How does a binder grip a surface where greasy side chains sit among charged ones? This site on a Pseudomonadota phage tail assembly chaperone (E, or 41 or 14) mixes leucines, alanines and isoleucines with acids and an arginine, across helix, strand and loop. Covering the nonpolar parts can pay, but burying a charge without a partner is costly.

The target sequence is: MADEAETTSNPKIRTVPLDTPIIRGETKIESIQLRKPGGGELRGISLVQLGQLQADALHTLIPRISIPPLTKPEAMALEADDLLACGIEIGDFLLQNRRRTAAPEQ

The starting binder is a nanobody: QVQLVESGGGLVQAGGSLRLSCAASGFTNPILLMRWYRQAPGKEREWVAAIVVSLDQTYYADSVKGRFTISRDNAKNTVYLQMNSLKPEDTAVYYCNVLSRVDESTSKKYWGQGTQVTVSA

Computed backbone of the complex, before any changes:
């Protein structure tokens, strides 16, 4: 009835509908959720590259924050349109963090 | 009411050009991503091009790089697909797609009805 994949009630979680489902045997993953990354989950990843939607940065982060958890190969196999959709939500999380850290050295 | 209206499709000879338009209306929240897809008879729908609104960055499927250009008009919430050097294999129904925010944490995809592009040999 309802399209549960396109709705979330938690501002720290974003739902990304996939145009190309991820196939796991007989199961199709037609959407994923992305959690707002914590500082530890950003370890080893350039925030500039994430903000610029660079594939390498996105491929590294998505397995750490996706629900269900994607493997690295699955994240790397995301079609470009779906990868960009994920990147948009990740970038939006970074803007939220940027507001909180916009004046940290004052 | 959210609407996506494609236009500009038609019949063109190989090597020719067409410019598709997609007018987006009724969006009260930010548009995040504007995209073009196509579906040829008997084939699965495939992604063609995207523009990330906040970055004004464009992306293309390998099959259309160098021939197609996606662009947008900020003032009119309209996305375009300039298609040059058209080939018969570009024949398809072309769909506009928009990813838009619907509340502070939720986004939704919207699809147009499609416009037919036919490229004759």
């Amino acid at each position: 009835m309802a399209d549960e994949a396109e709705t979330t009630s938690n501002p720290k979680i974003r739902t990304v509908p996939l145009d190309t489902p991820i196939i796991r045997g007989e199961t199709k993953i037609e959407s994923i959720q992305l959690r707002k990354p914590g500082g530890g989950e950003l370890r080893g990843i350039s925030l500039v590259q994430l903000g610029q939607l660079q594939a390498d940065a996105l491929h590294t982060l998505i397995p750490r924050i996706s629900i269900p958890p994607l493997t690295k190969p699955e994240a790397m196999a995301l079609e470009a349109d779906d990868l960009l959709a994920c990147g948009i939500e990740i970038g939006d999380f970074l803007l939220q963090n940027r507001r909180r850290t916009a004046a940290p050295e004052q | 009411q959210v609407q996506l209206v494609e236009s500009g499709g038609g019949l063109v000879q190989a090597g020719g050009s067409l410019r598709l338009s997609c007018a987006a209306s009724g969006f009260t929240n930010p548009i995040l991503l504007m995209r073009w897809y196509r579906q040829a008879p008997g084939k699965e729908r495939e992604w063609v091009a995207a523009i990330v609104v906040s970055l004004d960055q464009t992306y293309y499927a390998d099959s259309v790089k160098g021939r197609f250009t996606i662009s947008r008009d900020n003032a009119k919430n309209t996305v375009y697909l300039q298609m040059n050097s058209l080939k018969p294999e570009d024949t398809a129904v072309y769909y506009c797609n928009v990813l838009s925010r619907v509340d502070e944490s939720t986004s939704k995809k919207y699809w147009g009805q499609g416009t037919q592009v036919t490229v004759s040999a």

Every structure and binding outcome here is a computational prediction, not an experimental measurement. Numbering runs sequentially along each chain, with no antibody scheme. Every mutation is in the nanobody, and each candidate is built on and compared with the baseline, the top-ranked design at that point.

What does Arg101→Lys/Glu104→Arg do in CDR3?

It ranks about level, so the baseline stays. Arg101 forms salt bridges with target Glu89 and Asp92, whereas lysine keeps only the Glu89 bridge; both sit near the like charge of target Arg14. Position 104 trades a backbone hydrogen bond with Arg14 for contact with target Ser9 and Pro11. Gains elsewhere, including a bridge from framework Arg45 to target Asp19, may offset the losses.

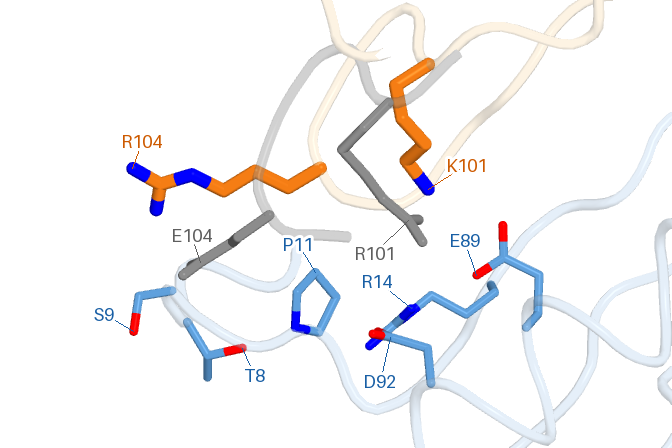
Arg101→Lys/Glu104→Arg near target Pro11, Arg14, Glu89 and Asp92, with old side chains gray, new ones orange and target residues blue. Throughout, dashed lines are the polar contacts of just the one model drawn; some don't hold up in repeat predictions, and the text doesn't count them.

How does Val52→Leu/Ser105→Arg fare?

The calculation disfavors it and finds no reliable binding arrangement. CDR2 Val52 rests against target Leu53 and Ile88, while CDR3 Ser105 only grazes the stretch from target Thr8 to Arg14. Both replacements are larger, and either might crowd its surroundings.

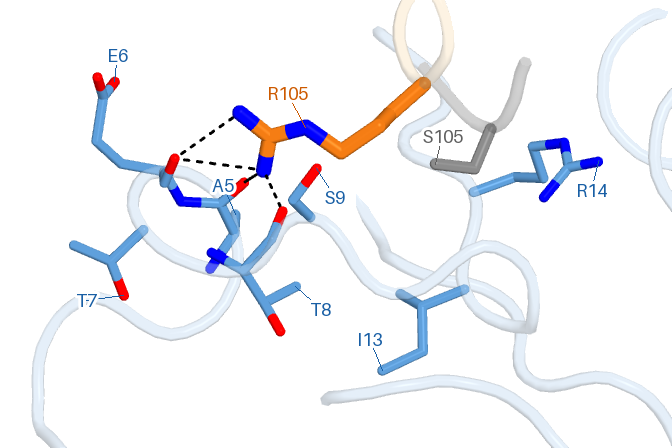
Ser105→Arg beside target Thr8, Ser9, Ile13 and Arg14.

What happens with Tyr59→His/Ser105→Arg?

Predicted affinity is essentially unchanged, and neither mutation is kept. In CDR2, histidine preserves the tyrosine's ring contact with target Leu84. Arg105 just brushes target Arg14, and binder Gln57 gains a hydrogen bond to the backbone of target Gln52. Since Arg105 is tolerated here, Leu52 is the likelier culprit in the previous candidate.

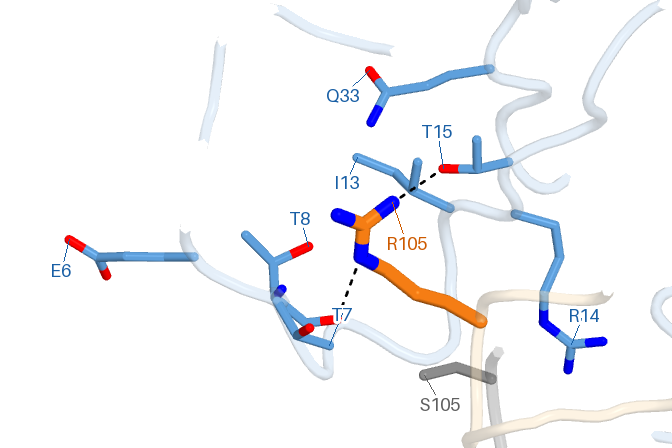
Ser105→Arg near target Ile13, Arg14 and Thr15.

What is the effect of Leu32→Phe/Ala50→Met?

This is expected to be a weaker binder, with no dependable placement on the target. CDR1 Leu32 lies against target Ile88, and CDR2 Ala50 lightly touches target Leu84. The mutations keep the nonpolar chemistry but add bulk, for which this helix face may leave little room.

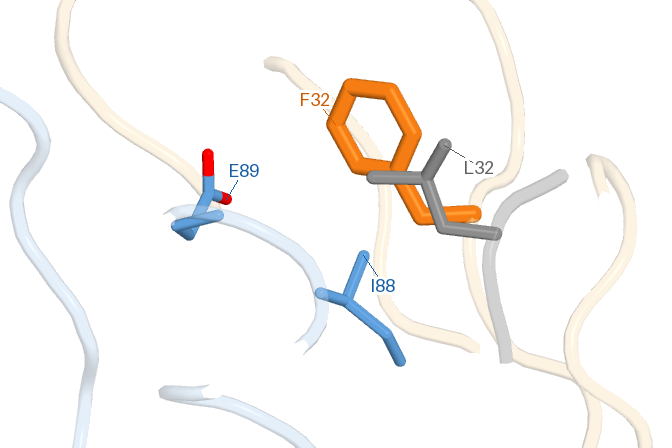
Leu32→Phe beside target Ile88 and Glu89.

Where does Arg101→Trp/Glu104→Asp rank?

It ranks lower, and its docking is uncertain. Tryptophan cannot replace the salt bridges from Arg101 to target Glu89 and Asp92, a plausible cost. Aspartate shortens a residue that had a backbone hydrogen bond with target Arg14, and may contribute too.

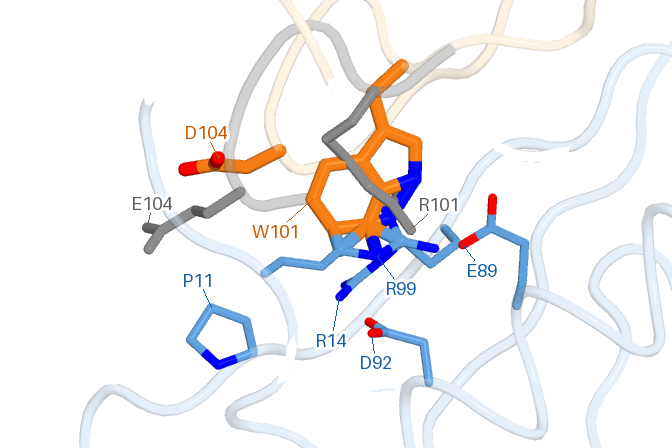
Arg101→Trp/Glu104→Asp with target Arg14, Glu89 and Asp92.

What comes of Asn29→Gly/Val102→Ile?

The calculation is indifferent, and the baseline stands. Neither CDR1 position 29 nor CDR3 position 102 makes lasting contact with the target, before or after. Binder Lys109 loses its salt bridge to target Asp19 without evident penalty, hinting that this bridge is worth little.

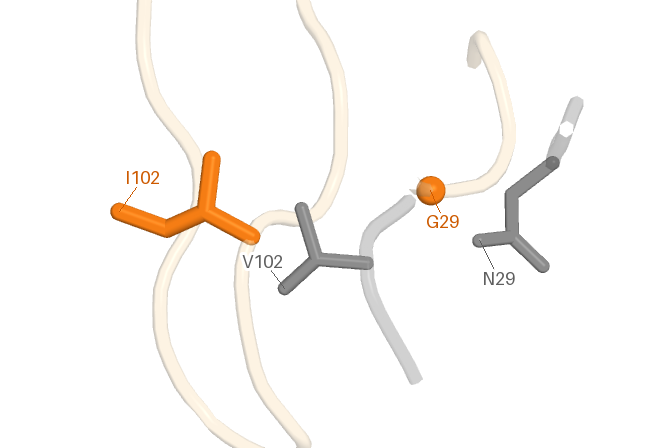
Asn29→Gly/Val102→Ile, with no target residue near enough to draw.

How does the interface respond to Ser107→Gln/Lys109→Met in CDR3?

The modelled interface improves greatly, and this becomes the baseline. Ser107 offered a hydrogen bond to target Glu89. Glutamine retains it, reaches the backbone of target Ala85 with another, and lies against target Val16 and Pro17. The backbones of Gln107 and binder Ser105 now both hydrogen-bond to that of target Thr15. Met109 gives up the lysine's salt bridge to lie along target Pro17, Leu18 and Asp19.

Elsewhere, binder Arg35 bonds to the backbone of target Asp81 and binder Leu99 meets Ala85, while the bonds from binder Tyr37 to Asp19 and Glu104 to Arg14 disappear. CDR3 appears to fasten along the target strand while also holding the helix, though the credit belongs to the mutations jointly.

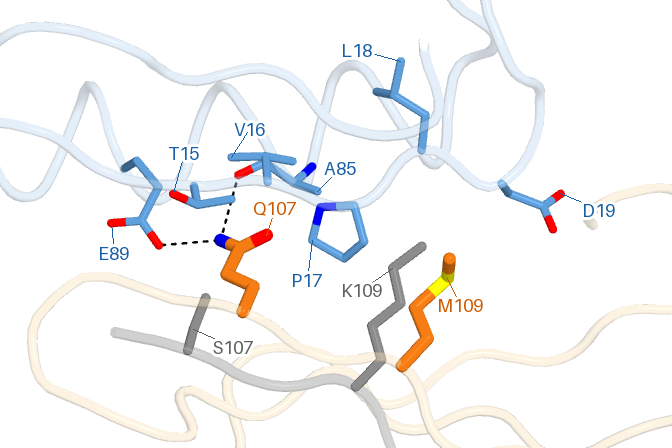
Ser107→Gln/Lys109→Met against target Thr15, Val16, Pro17, Leu18, Asp19, Ala85 and Glu89.

What about Asn29→Gly/Thr106→Ile?

Predicted affinity increases, and both mutations join the baseline. CDR3 Thr106 hardly reached target Thr15, but isoleucine, similarly branched and more hydrophobic, settles against it. Binder Gln107 also adds contact with target Ala85. Gly29 remains away from the target and was part of a neutral pair earlier, so Ile106 probably drives the gain.

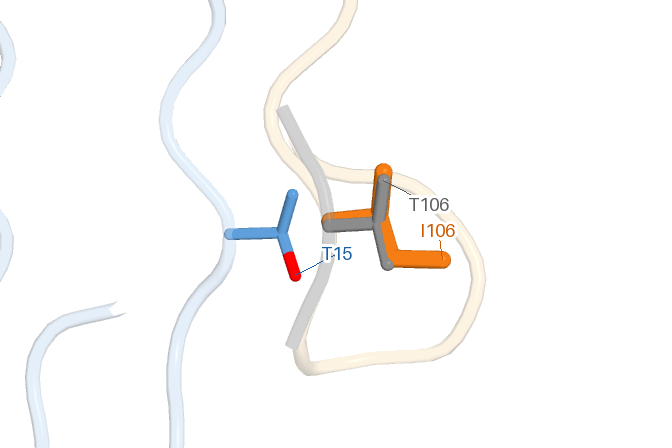
Thr106→Ile beside target Thr15.

What does Leu33→His/Arg35→Ile do in CDR1?

The candidate ranks far lower, with no trustworthy model of the complex. Leu33 covers target Leu84, Ala85 and Ile88, a nonpolar patch that probably suits polar histidine poorly. Isoleucine, meanwhile, cannot reproduce the hydrogen bond from Arg35 to the backbone of target Asp81.

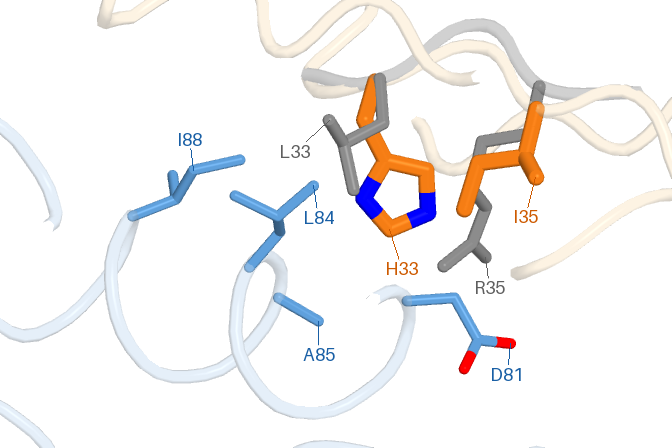
Leu33→His/Arg35→Ile laid onto the baseline's pose, with target Asp81, Leu84, Ala85 and Ile88.

How is Val52→Met/Glu104→Gly judged?

The calculation favors it, making it the new baseline. Met52 keeps valine's contact with target Ile88 but leaves target Leu53, as does binder Leu55, and Arg35 loses its bond to target Asp81. Position 104 only skims the target as either residue. These contacts do not explain the gain. Unbranched methionine may fit where leucine seemed not to, or glycine may relax CDR3.

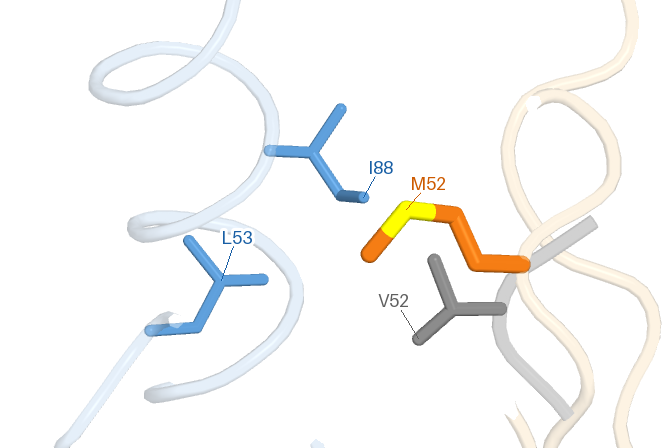
Val52→Met with target Leu53 and Ile88.

What follows from Leu32→Asn/Ser105→Asp?

Predicted affinity decreases sharply, and no convincing arrangement emerges. Asparagine puts a polar amide where Leu32 covered target Ile88. Aspartate adds a charge where the Ser105 backbone pairs with target Thr15; it could make the same bond in principle, but might disturb the loop.

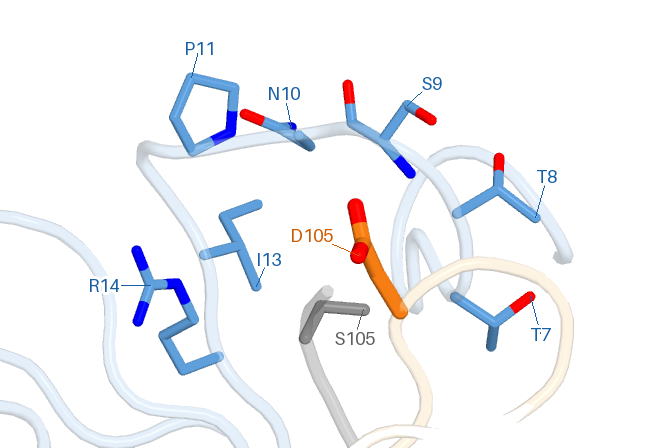
Ser105→Asp near target Pro11, Ile13 and Arg14.

How does Ile106→Val/Met109→Leu compare?

The modelled interface deteriorates. Valine still touches target Thr15, though with one carbon fewer. Leucine keeps methionine's contact with target Pro17 but loses the one with Asp19. Both have less reach, suggesting that length matters along this strand as well as hydrophobicity.

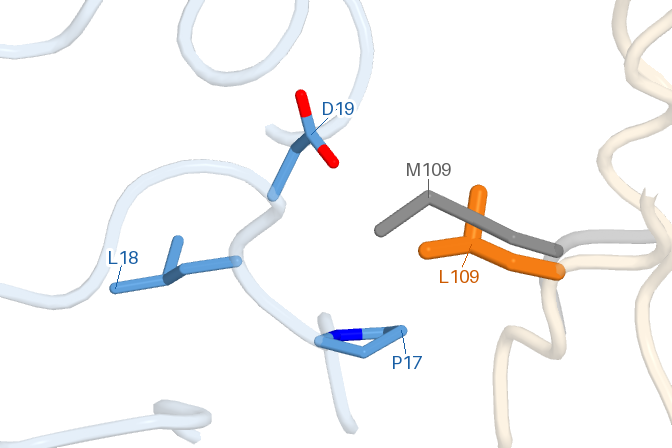
Met109→Leu beside target Pro17, Leu18 and Asp19.

What results from Gln107→Phe/Met109→Gly?

A much weaker binder is expected, and its position on the target is unresolved. Phenylalanine lacks the amide that lets Gln107 bond to target Glu89 and the Ala85 backbone. Glycine removes the side chain covering target Pro17 and Asp19. Together they probably undo the grip of CDR3.

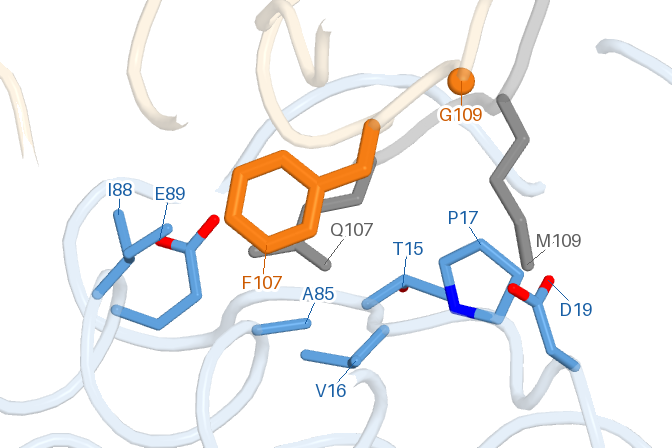
Gln107→Phe/Met109→Gly with target Thr15, Pro17, Asp19, Ala85 and Glu89.

Where does Tyr59→Leu/Arg101→His land?

It ranks far below the baseline. Leu59 contacts target Ala80 instead of Leu84, which both tyrosine and histidine reached. His101 touches and hydrogen-bonds to target Glu89, but the arginine's salt bridge is gone. A mostly neutral imidazole may be a poor substitute for a full charge, though the lost ring at 59 could matter as much.

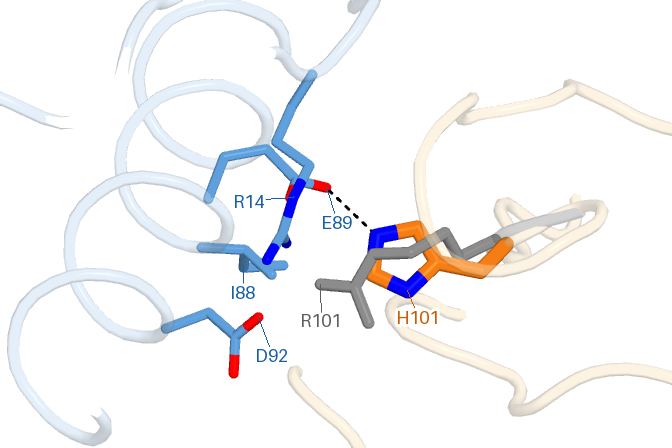
Arg101→His among target Arg14, Ile88, Glu89 and Asp92.

What does the calculation make of Arg101→Phe/Ile106→Leu?

It strongly disfavors the pair and cannot place the nanobody reliably. Phenylalanine removes the charge facing target Glu89, and leucine shifts the branch point of the side chain resting on target Thr15. Tryptophan, histidine and phenylalanine at 101 all occur in lower-ranked candidates while lysine is tolerated, which points to positive charge, although each came with another mutation.

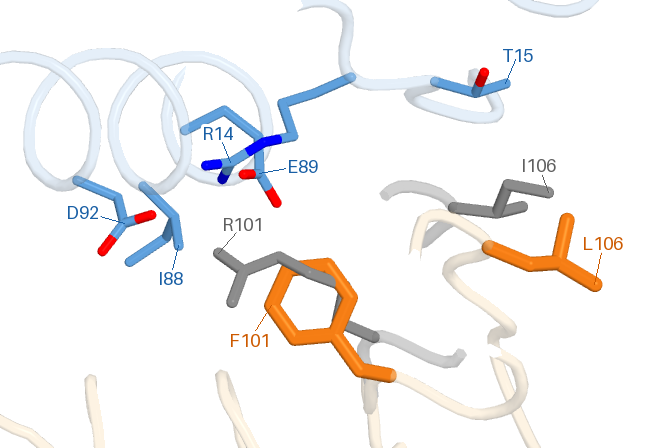
Arg101→Phe/Ile106→Leu laid onto the baseline's pose, with target Arg14, Thr15 and Glu89.

What happens in CDR3 with Leu99→Phe/Ser105→Asp?

The ranking drops steeply, with the bound geometry left in doubt. Leu99 sits against target Ala85, where a ring may be too bulky. Asp105 again replaces the serine paired with target Thr15. Its presence in both poor candidates makes it suspect, but does not clear either accompanying mutation.

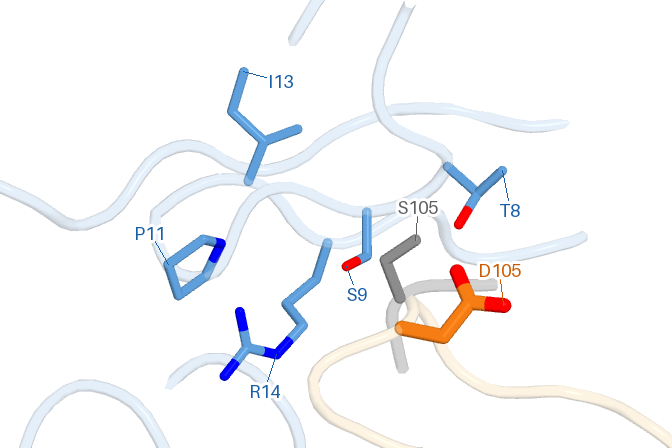
Ser105→Asp alongside target Thr8, Pro11, Ile13 and Arg14.

And what of Arg35→Tyr/Ile106→Thr?

Predicted affinity decreases greatly, and no credible complex is found. Threonine gives up isoleucine's fit against target Thr15, yet earlier designs docked with Thr106, so suspicion also falls on Tyr35. Arg35 only brushes target Asp81 in this baseline, but its charge may still complement that acid, or a stiff ring may not fit.

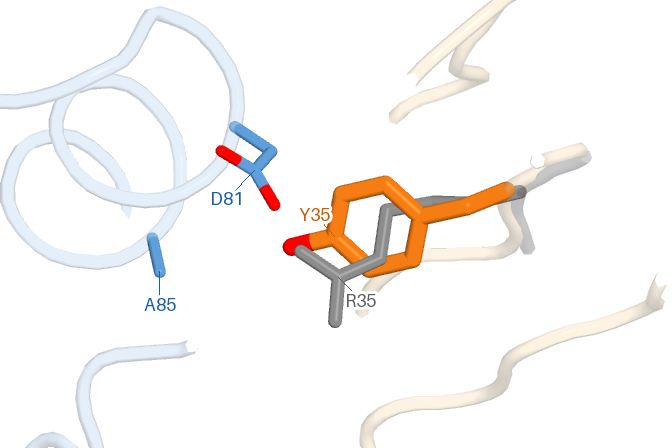
Arg35→Tyr laid onto the baseline's pose, with target Asp81 and Ala85.

The best design overall carries Asn29→Gly/Val52→Met/Glu104→Gly/Thr106→Ile/Ser107→Gln/Lys109→Met. It ranks far above the start and has a confidently predicted interface.

Its sequence is: QVQLVESGGGLVQAGGSLRLSCAASGFTGPILLMRWYRQAPGKEREWVAAIMVSLDQTYYADSVKGRFTISRDNAKNTVYLQMNSLKPEDTAVYYCNVLSRVDGSIQKMYWGQGTQVTVSA

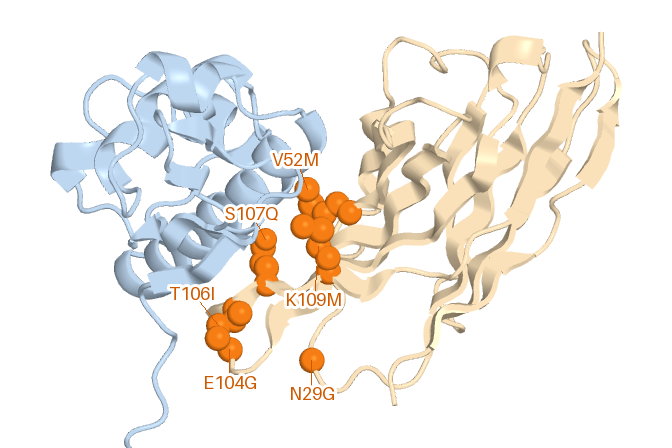
The whole final complex, with the target pale blue, the binder pale orange and side chains that differ from the start as orange spheres.

So what does this target want from a binder?

The predictions favor a CDR3 that follows the target strand, with the backbone at 105 and 107 bonded to Thr15. They favor isoleucine at 106 over Thr15, glutamine at 107 linking the strand to target Ala85 and Glu89, and a long, flexible methionine at 109 across target Pro17 and Asp19.

On the target's helical face, they favor moderately sized nonpolar side chains: binder Leu32, Leu33, Met52 and Leu99 over target Leu84, Ala85 and Ile88, with a ring at 59 against Leu84 and framework Trp47 against Ala80 and Asp81. The target's acids take polar partners, with a positive charge at 101 for Glu89, Arg45 for Asp19, and Tyr37 and nearby Arg35 for Asp81.

With the caution that all mutations came in pairs, the predictions argue against extra aromatic bulk or polar substitutes at the leucines, uncharged rings at 101, replacing Arg35, aspartate at 105, and shorter side chains at 106 and 109.